The binder covers a largely hydrophobic cleft between the helices and the β-sheet of its target, a nuclear transport factor 2 family protein from Betaproteobacteria. Polar side chains interrupt the sheet, and an arginine-bearing loop borders the site.

Target sequence: MKRPILLTLAALAAFYAHARLSFAEPKVASWLVQHSARAMSGDSAACDDYVDQVEVNLIADGRRGKWEVEGGKEEMCGYLKQAAAAFTVLQARTHSEFDEIRIVREGFPWTSARVSYSQRMTVQADGLPAMTVKGEDELVVVRTLTGLKIKSLKSRSSGGL

Starting minibinder, 63 residues: MSLKEIIKKLYKAIKEQDVPGFNPEFMDWLESVINSDGDPDSEDVLLDFKEEFGIFARNAVFV

The binder's third helix and tail occupy the cleft, while its first helix and the following loop lie along a target helix. All structures and binding effects described here come from computation, not measurement. Each round makes substitutions in the baseline, the best design so far; the contact partners named always belong to the target.

Round 1 makes I55Q and N59S in the third helix, where Ile55 touches target Ala60 and Ser157, and Asn59 hydrogen bonds to Ser155 and Ser157. In silico, affinity is on par with the baseline, which is kept. Gln55 bonds to the backbone of Asp61 and Gly159, while Ser59 gives up both serine bonds, so the polar gains and losses may cancel.

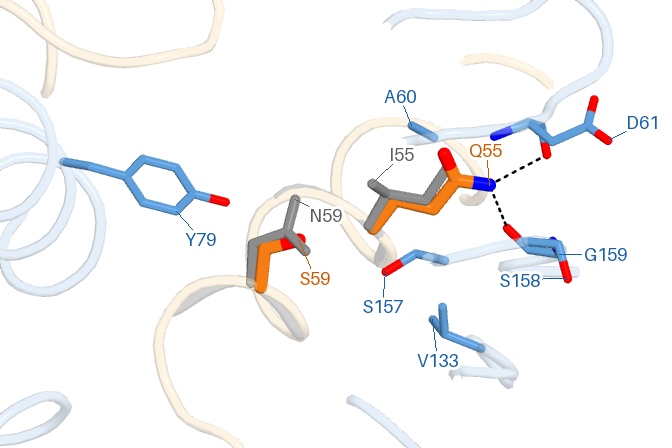
I55Q and N59S near target Asp61, Ser157 and Gly159, with old side chains gray, new ones orange and target residues blue. Each close-up shows one of several predicted models, with close polar atoms joined by dashes; a bond that most other predictions lack is treated as absent in the text.

Round 2 combines D44N and G54R in the same helix. Asp44 forms a salt bridge with target Arg63, and Gly54 only grazes Val123 and Val133. Binding is expected to decrease. Arg54 reaches Met131, Val133 and the Thr132 backbone, but neutral Asn44 loses the bridge. That loss, or a bulky charged group on a hydrophobic patch, could be responsible.

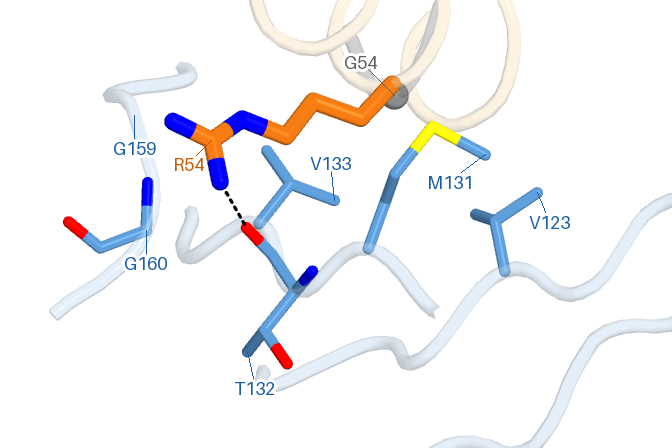
G54R beside target Val123, Met131, Thr132 and Val133.

Round 3 brings E51I, E52K and V63I. The two glutamates engage the target's Arg63 and Arg64, and terminal Val63 rests against Val33 and Ser36. The model suggests that recognition is essentially unaffected, and the baseline stays. A backbone hydrogen bond to Arg63 and the Glu52 salt bridge disappear, but binder Asp48 now pairs with Arg64 and Ile63 adds Leu32 and Phe98, perhaps compensating.

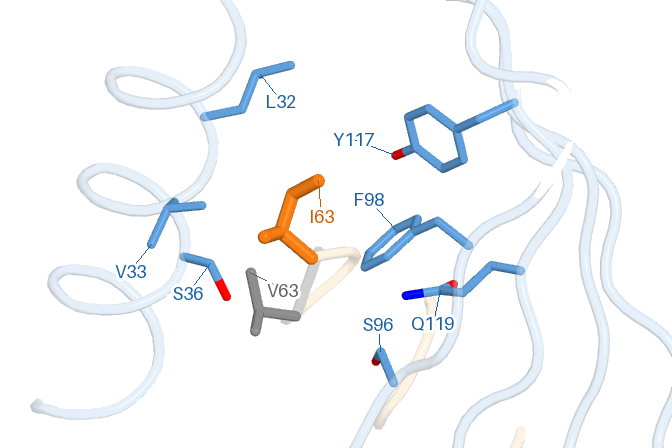
V63I among target Leu32, Val33, Ser36 and Phe98.

Round 4 tests L3V and F56W. Leu3 in the first helix scarcely reaches target Leu128, while Phe56 in the third lies across Tyr79, Gln82, Ala83 and Ala86. Computed affinity is about level, so neither is kept. Trp56 has the same partners, suggesting that this helix face accepts a larger ring without rewarding it.

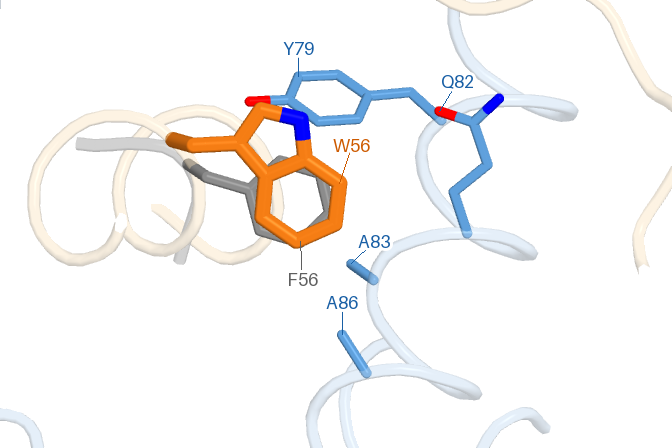
F56W against target Tyr79, Gln82, Ala83 and Ala86.

Round 5 introduces R58H and V63H. Arg58, in the third helix, pairs with target Asp137 and hydrogen bonds to Gln119, Ser155 and Ser157; Val63 meets Val33 and Ser36. Binding is predicted to fall. Of those polar links His58 keeps only Ser157, probably because histidine is shorter and mostly uncharged. His63 trades Val33 for Phe98 and may share the cost.

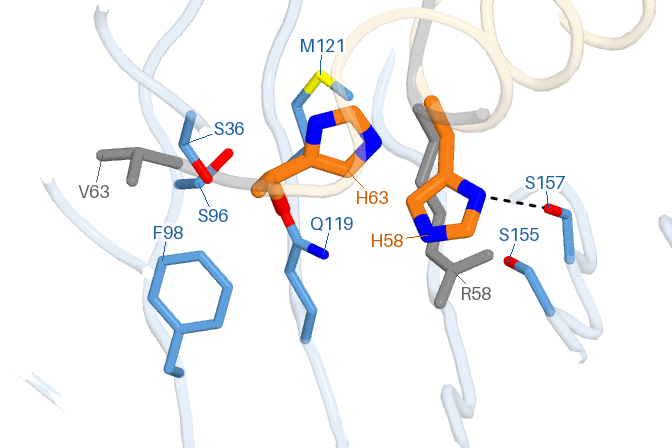
R58H and V63H with target Ser36, Phe98, Gln119 and Ser157.

Round 6 makes I14F, F22Y and V61T. Ile14 touches target Gln82, loop residue Phe22 sits between sheet and helix among Val56, Leu58, Met76 and Tyr79, and tail residue Val61 meets Met40, Phe87 and Met121. The model suggests that recognition is greatly hindered. Phe14 adds Ala86, but Tyr22 loses Val56, Thr61 loses Met121, and the first helix sheds other contacts. Hydroxyls in two nonpolar sites are a plausible cause.

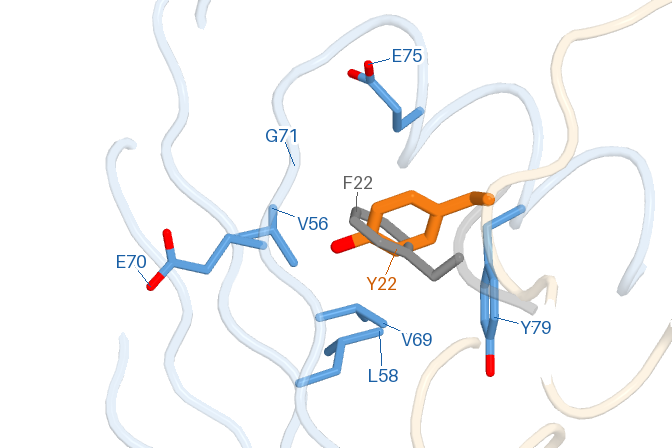
F22Y among target Val56, Leu58, Val69 and Tyr79.

Round 7 combines L10E, V19W and G54T. Leu10 in the first helix covers target Ala86 and Leu90, Val19 in the loop lies over Gly78, Lys81 and Gln82, and Gly54 is near Val123. In silico, affinity declines sharply. The binder shifts, with Glu10 at Ala85 and Thr88, Trp19 at Cys77 and Gly78, and Thr54 on Val123. Charge on a hydrophobic face and bulk in a close approach may both displace it.

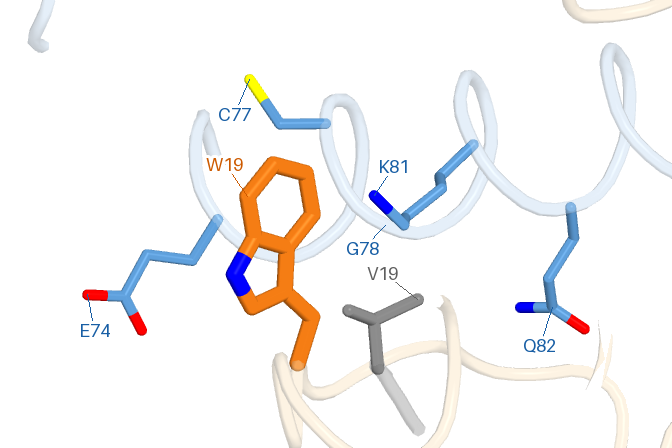
V19W near target Cys77, Gly78, Lys81 and Gln82.

Round 8 tries K50E and F62M. Lys50 in the third helix touches target Met131, and Phe62 in the tail fills a pocket of Leu32, His35, Leu139, Ile150 and Leu153. Binding is expected to stay level, leaving the baseline in place. Glu50 keeps Met131, and Met62 keeps His35, Leu139 and Leu153, so a flexible hydrophobic chain seems an adequate replacement for the ring.

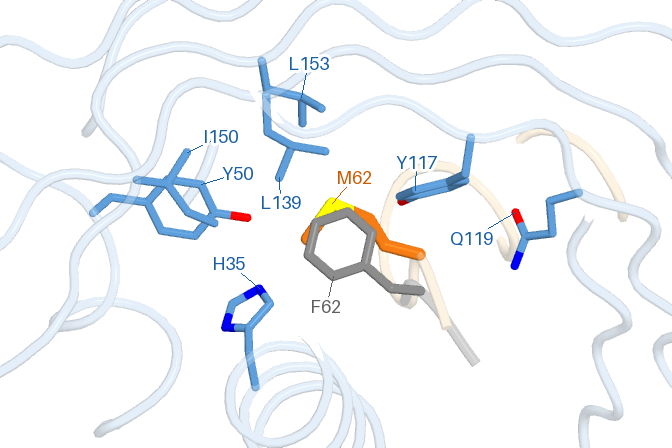
F62M among target His35, Leu139, Ile150 and Leu153.

Round 9 makes F22L and N23S in the loop. Phe22 spans the site from target Val56 to Tyr79, and Asn23 hydrogen bonds to Gln82. The model suggests that the pair enhances recognition, and both enter the baseline. Leu22 retains Leu58, Val69, Glu75, Met76 and Tyr79, while Ser23 settles against Tyr79. Smaller residues may seat the loop more comfortably despite its narrower reach, though neither can be credited alone.

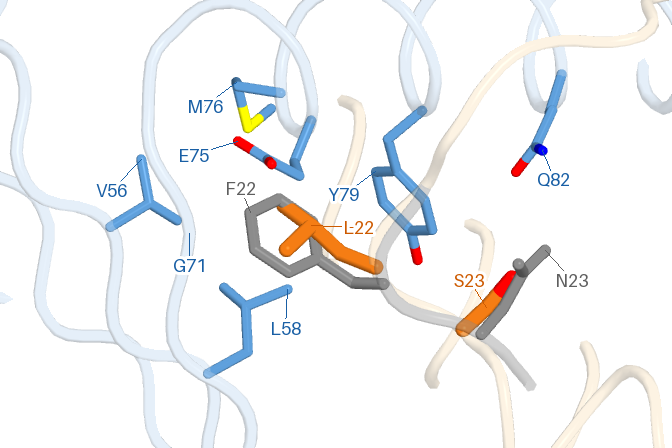
F22L and N23S with target Leu58, Met76, Tyr79 and Gln82.

Round 10 applies Q17R, L22F and I55T. Gln17 touches target Gln82 and Ala85, Leu22 lies by Leu58 and Met76, and Ile55 meets Ala60 and Ser157. Computed affinity declines. Phe22 recovers its former partners, but Arg17 loses Gln82, Thr55 loses Ala60, and binder Ser23 leaves Tyr79. These losses may outweigh anything the ring supplies.

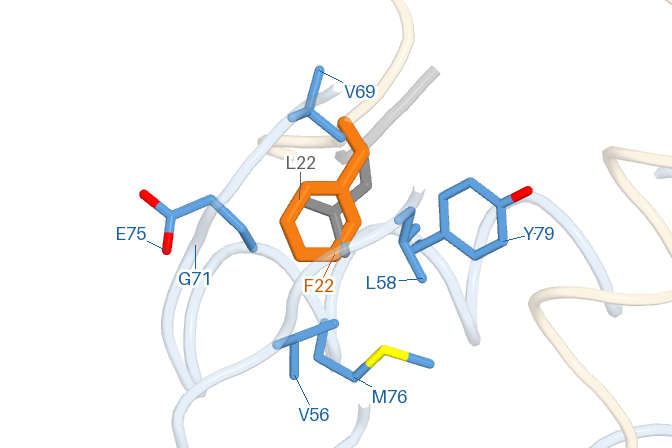
L22F among target Val56, Leu58, Met76 and Tyr79.

Round 11 brings I6G, L22P and E51D. Ile6 leans on target Leu128, Leu22 reaches Glu75 and Met76, and Glu51 bonds to the Arg63 backbone. Binding is expected to weaken. Asp51 preserves that bond, whereas Gly6 loses Leu128 and Pro22 loses Glu75 and Met76. Reduced packing is a likely reason, and glycine may also loosen the first helix.

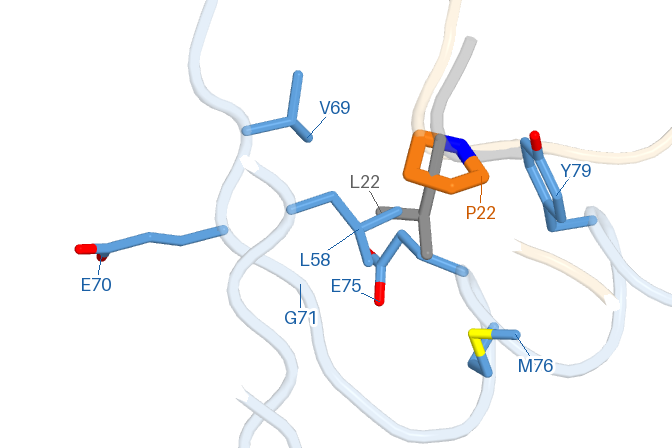
L22P near target Leu58, Val69, Glu75 and Met76.

Round 12 tests L3I, V19A and G54A. Leu3 skims target Leu128, Val19 covers Gly78, Lys81 and Gln82, and Gly54 makes little contact. The model suggests improved recognition, and all three are carried forward. Ile3 stays peripheral, Ala54 meets Met131 and Val133, and Ala19 keeps Gly78 while neighboring Pro20 gains a backbone hydrogen bond to Tyr79. Plausibly one alanine fills a small gap and the other lets the loop draw closer.

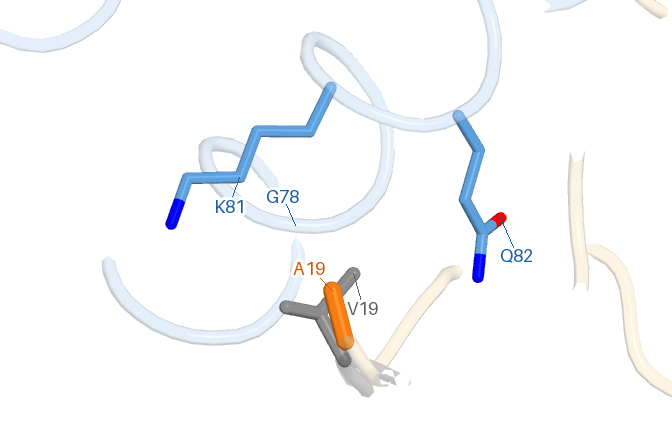
V19A beside target Gly78, Lys81 and Gln82.

Round 13 makes K50Q and F62L. Lys50 now lies against target Pro129 and Met131, and Phe62 occupies its pocket. In silico, affinity roughly matches the baseline, which is retained. Leu62 keeps only Leu153 of the pocket's lining, but its backbone bonds to Tyr117 and Gln119, and Gln50 bonds to the Pro129 backbone. The polar contacts may offset the thinner packing.

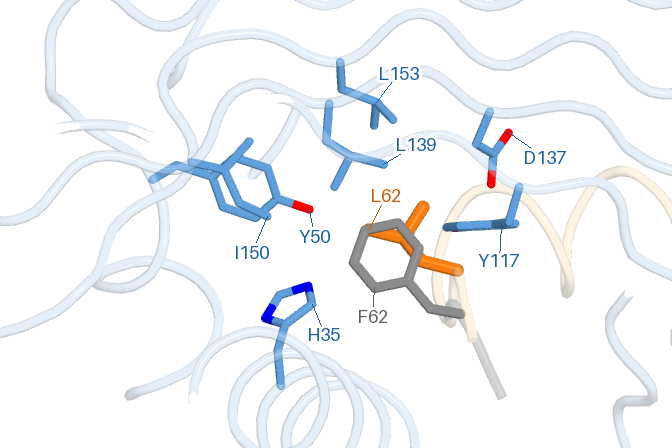
F62L among target His35, Tyr117, Leu139 and Leu153.

Round 14 pairs K9L with L10Y in the first helix. Lys9 rests on target Val89, and Leu10 on Ala86 and Leu90. Binding is predicted to drop steeply. Leu9 nearly loses Val89, Tyr10 keeps the same partners, and binder Pro20 loses its bond to Tyr79. The larger ring might disturb the seating of helix and loop, but the contacts hardly explain so large a fall.

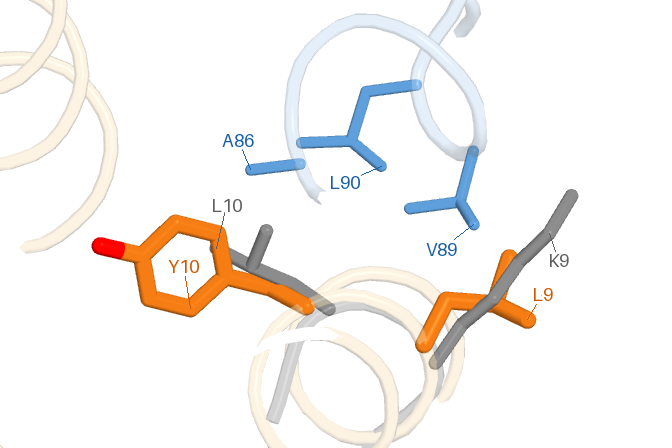
K9L and L10Y facing target Ala86, Val89 and Leu90.

Round 15 combines A13W, I14S and L22M. Ala13 touches target Val89, Ile14 covers Gln82 and Ala86, and Leu22 sits between sheet and helix. The model suggests that recognition suffers severely. Trp13 and Met22 both gain partners, yet Ser14 makes almost no contact and binder Pro20 again loses its bond. Bulk at 13 and a gap at 14 may unseat the adjoining loop.

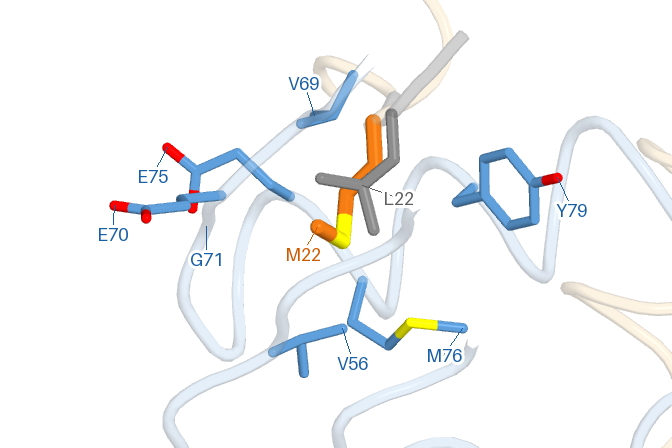
L22M among target Val56, Val69, Met76 and Tyr79.

Round 16 introduces I6V, W29T and F62T. Ile6 contacts target Leu128, Trp29 in the second helix lies against Arg64, and Phe62 sits among Leu32, Leu139 and Leu153. Computed affinity is far lower. Val6 loses Leu128, Thr29 hydrogen bonds to Arg64 as binder Glu52 loses its bridge there, and Thr62 contacts only Gln119. The vacated hydrophobic pocket probably contributes.

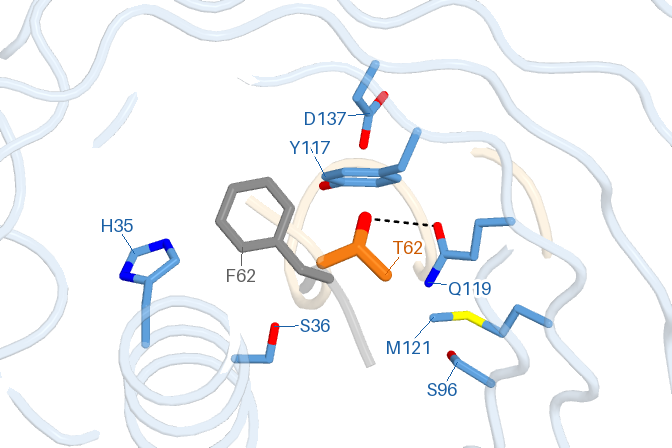
F62T near target His35, Ser36 and Gln119.

Round 17 makes L22R and D48W. Leu22 contacts target Leu58, Val69 and Met76, and Asp48 in the third helix pairs with Arg63. Binding is expected to decrease greatly. Arg22 merely brushes Glu75, the loop loses its backbone bonds to Tyr79 and Gln82, and Trp48 touches both arginines without a salt bridge. Charge seems to be added where it is hard to bury and removed where it has a partner.

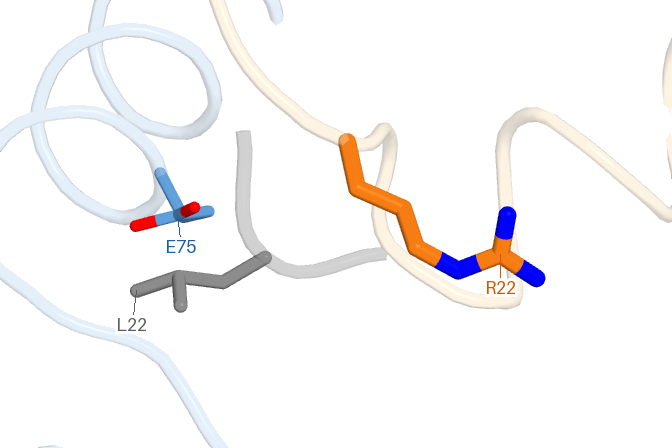
L22R beside target Glu75, with the old binder laid onto the new pose.

Round 18 tries I3V, L46M and F62Y. Ile3 and third-helix Leu46 lie at the fringe near target Leu128, while Phe62 fills its pocket. The model suggests that the set hinders recognition. Val3 has no stable contact and Met46 reaches Leu128, but Tyr62 keeps only His35 of the pocket's lining. Its hydroxyl is probably ill suited to the aliphatic interior.

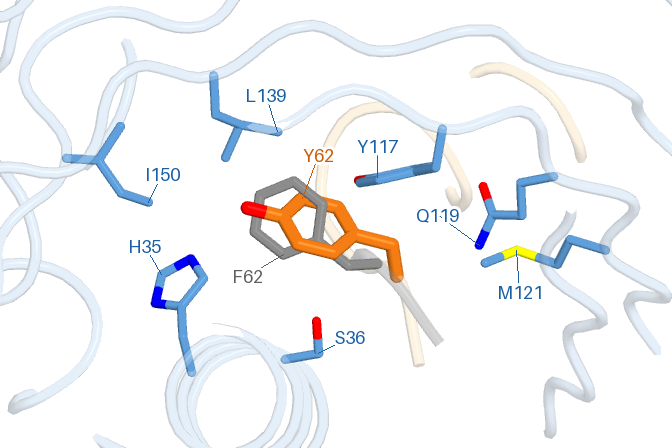
F62Y near target His35, Ser36, Leu139 and Ile150.

The best design overall comes from round 12. It carries L3I, V19A, F22L, N23S and G54A, has a confidently modelled interface, and is predicted to bind better than the start.

Final sequence: MSIKEIIKKLYKAIKEQDAPGLSPEFMDWLESVINSDGDPDSEDVLLDFKEEFAIFARNAVFV

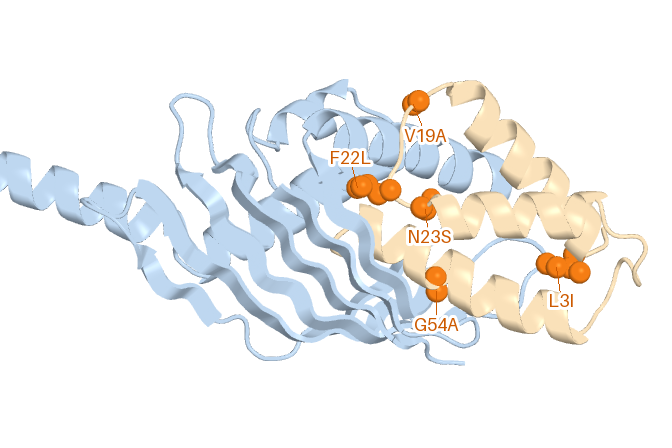
The whole final complex, with the target pale blue, the binder pale orange and side chains that differ from the start as orange spheres.

Because the substitutions come in groups, the preference at any one position is an inference. Along the target's helix and nearby Leu128, the predictions favor a closely fitted aliphatic face of binder Ile6, Leu10, Ala13 and Ile14, followed by a compact loop with alanine at 19, leucine at 22 and serine at 23. In the cleft they favor keeping aromatic residues at binder positions 53 and 56, alanine at 54, arginine at 58 to reach target Asp137, and a hydrophobic tail, with phenylalanine, methionine or leucine at 62. Acidic residues, such as binder Asp48, complement target Arg63 and Arg64, while binder position 50 tolerates either charge or none. The predictions disfavor hydroxyls at binder positions 22 and 62, charge at 10, 22 and 54, and large rings at 10, 13, 14 and 19, where a close fit appears to matter more than added contact.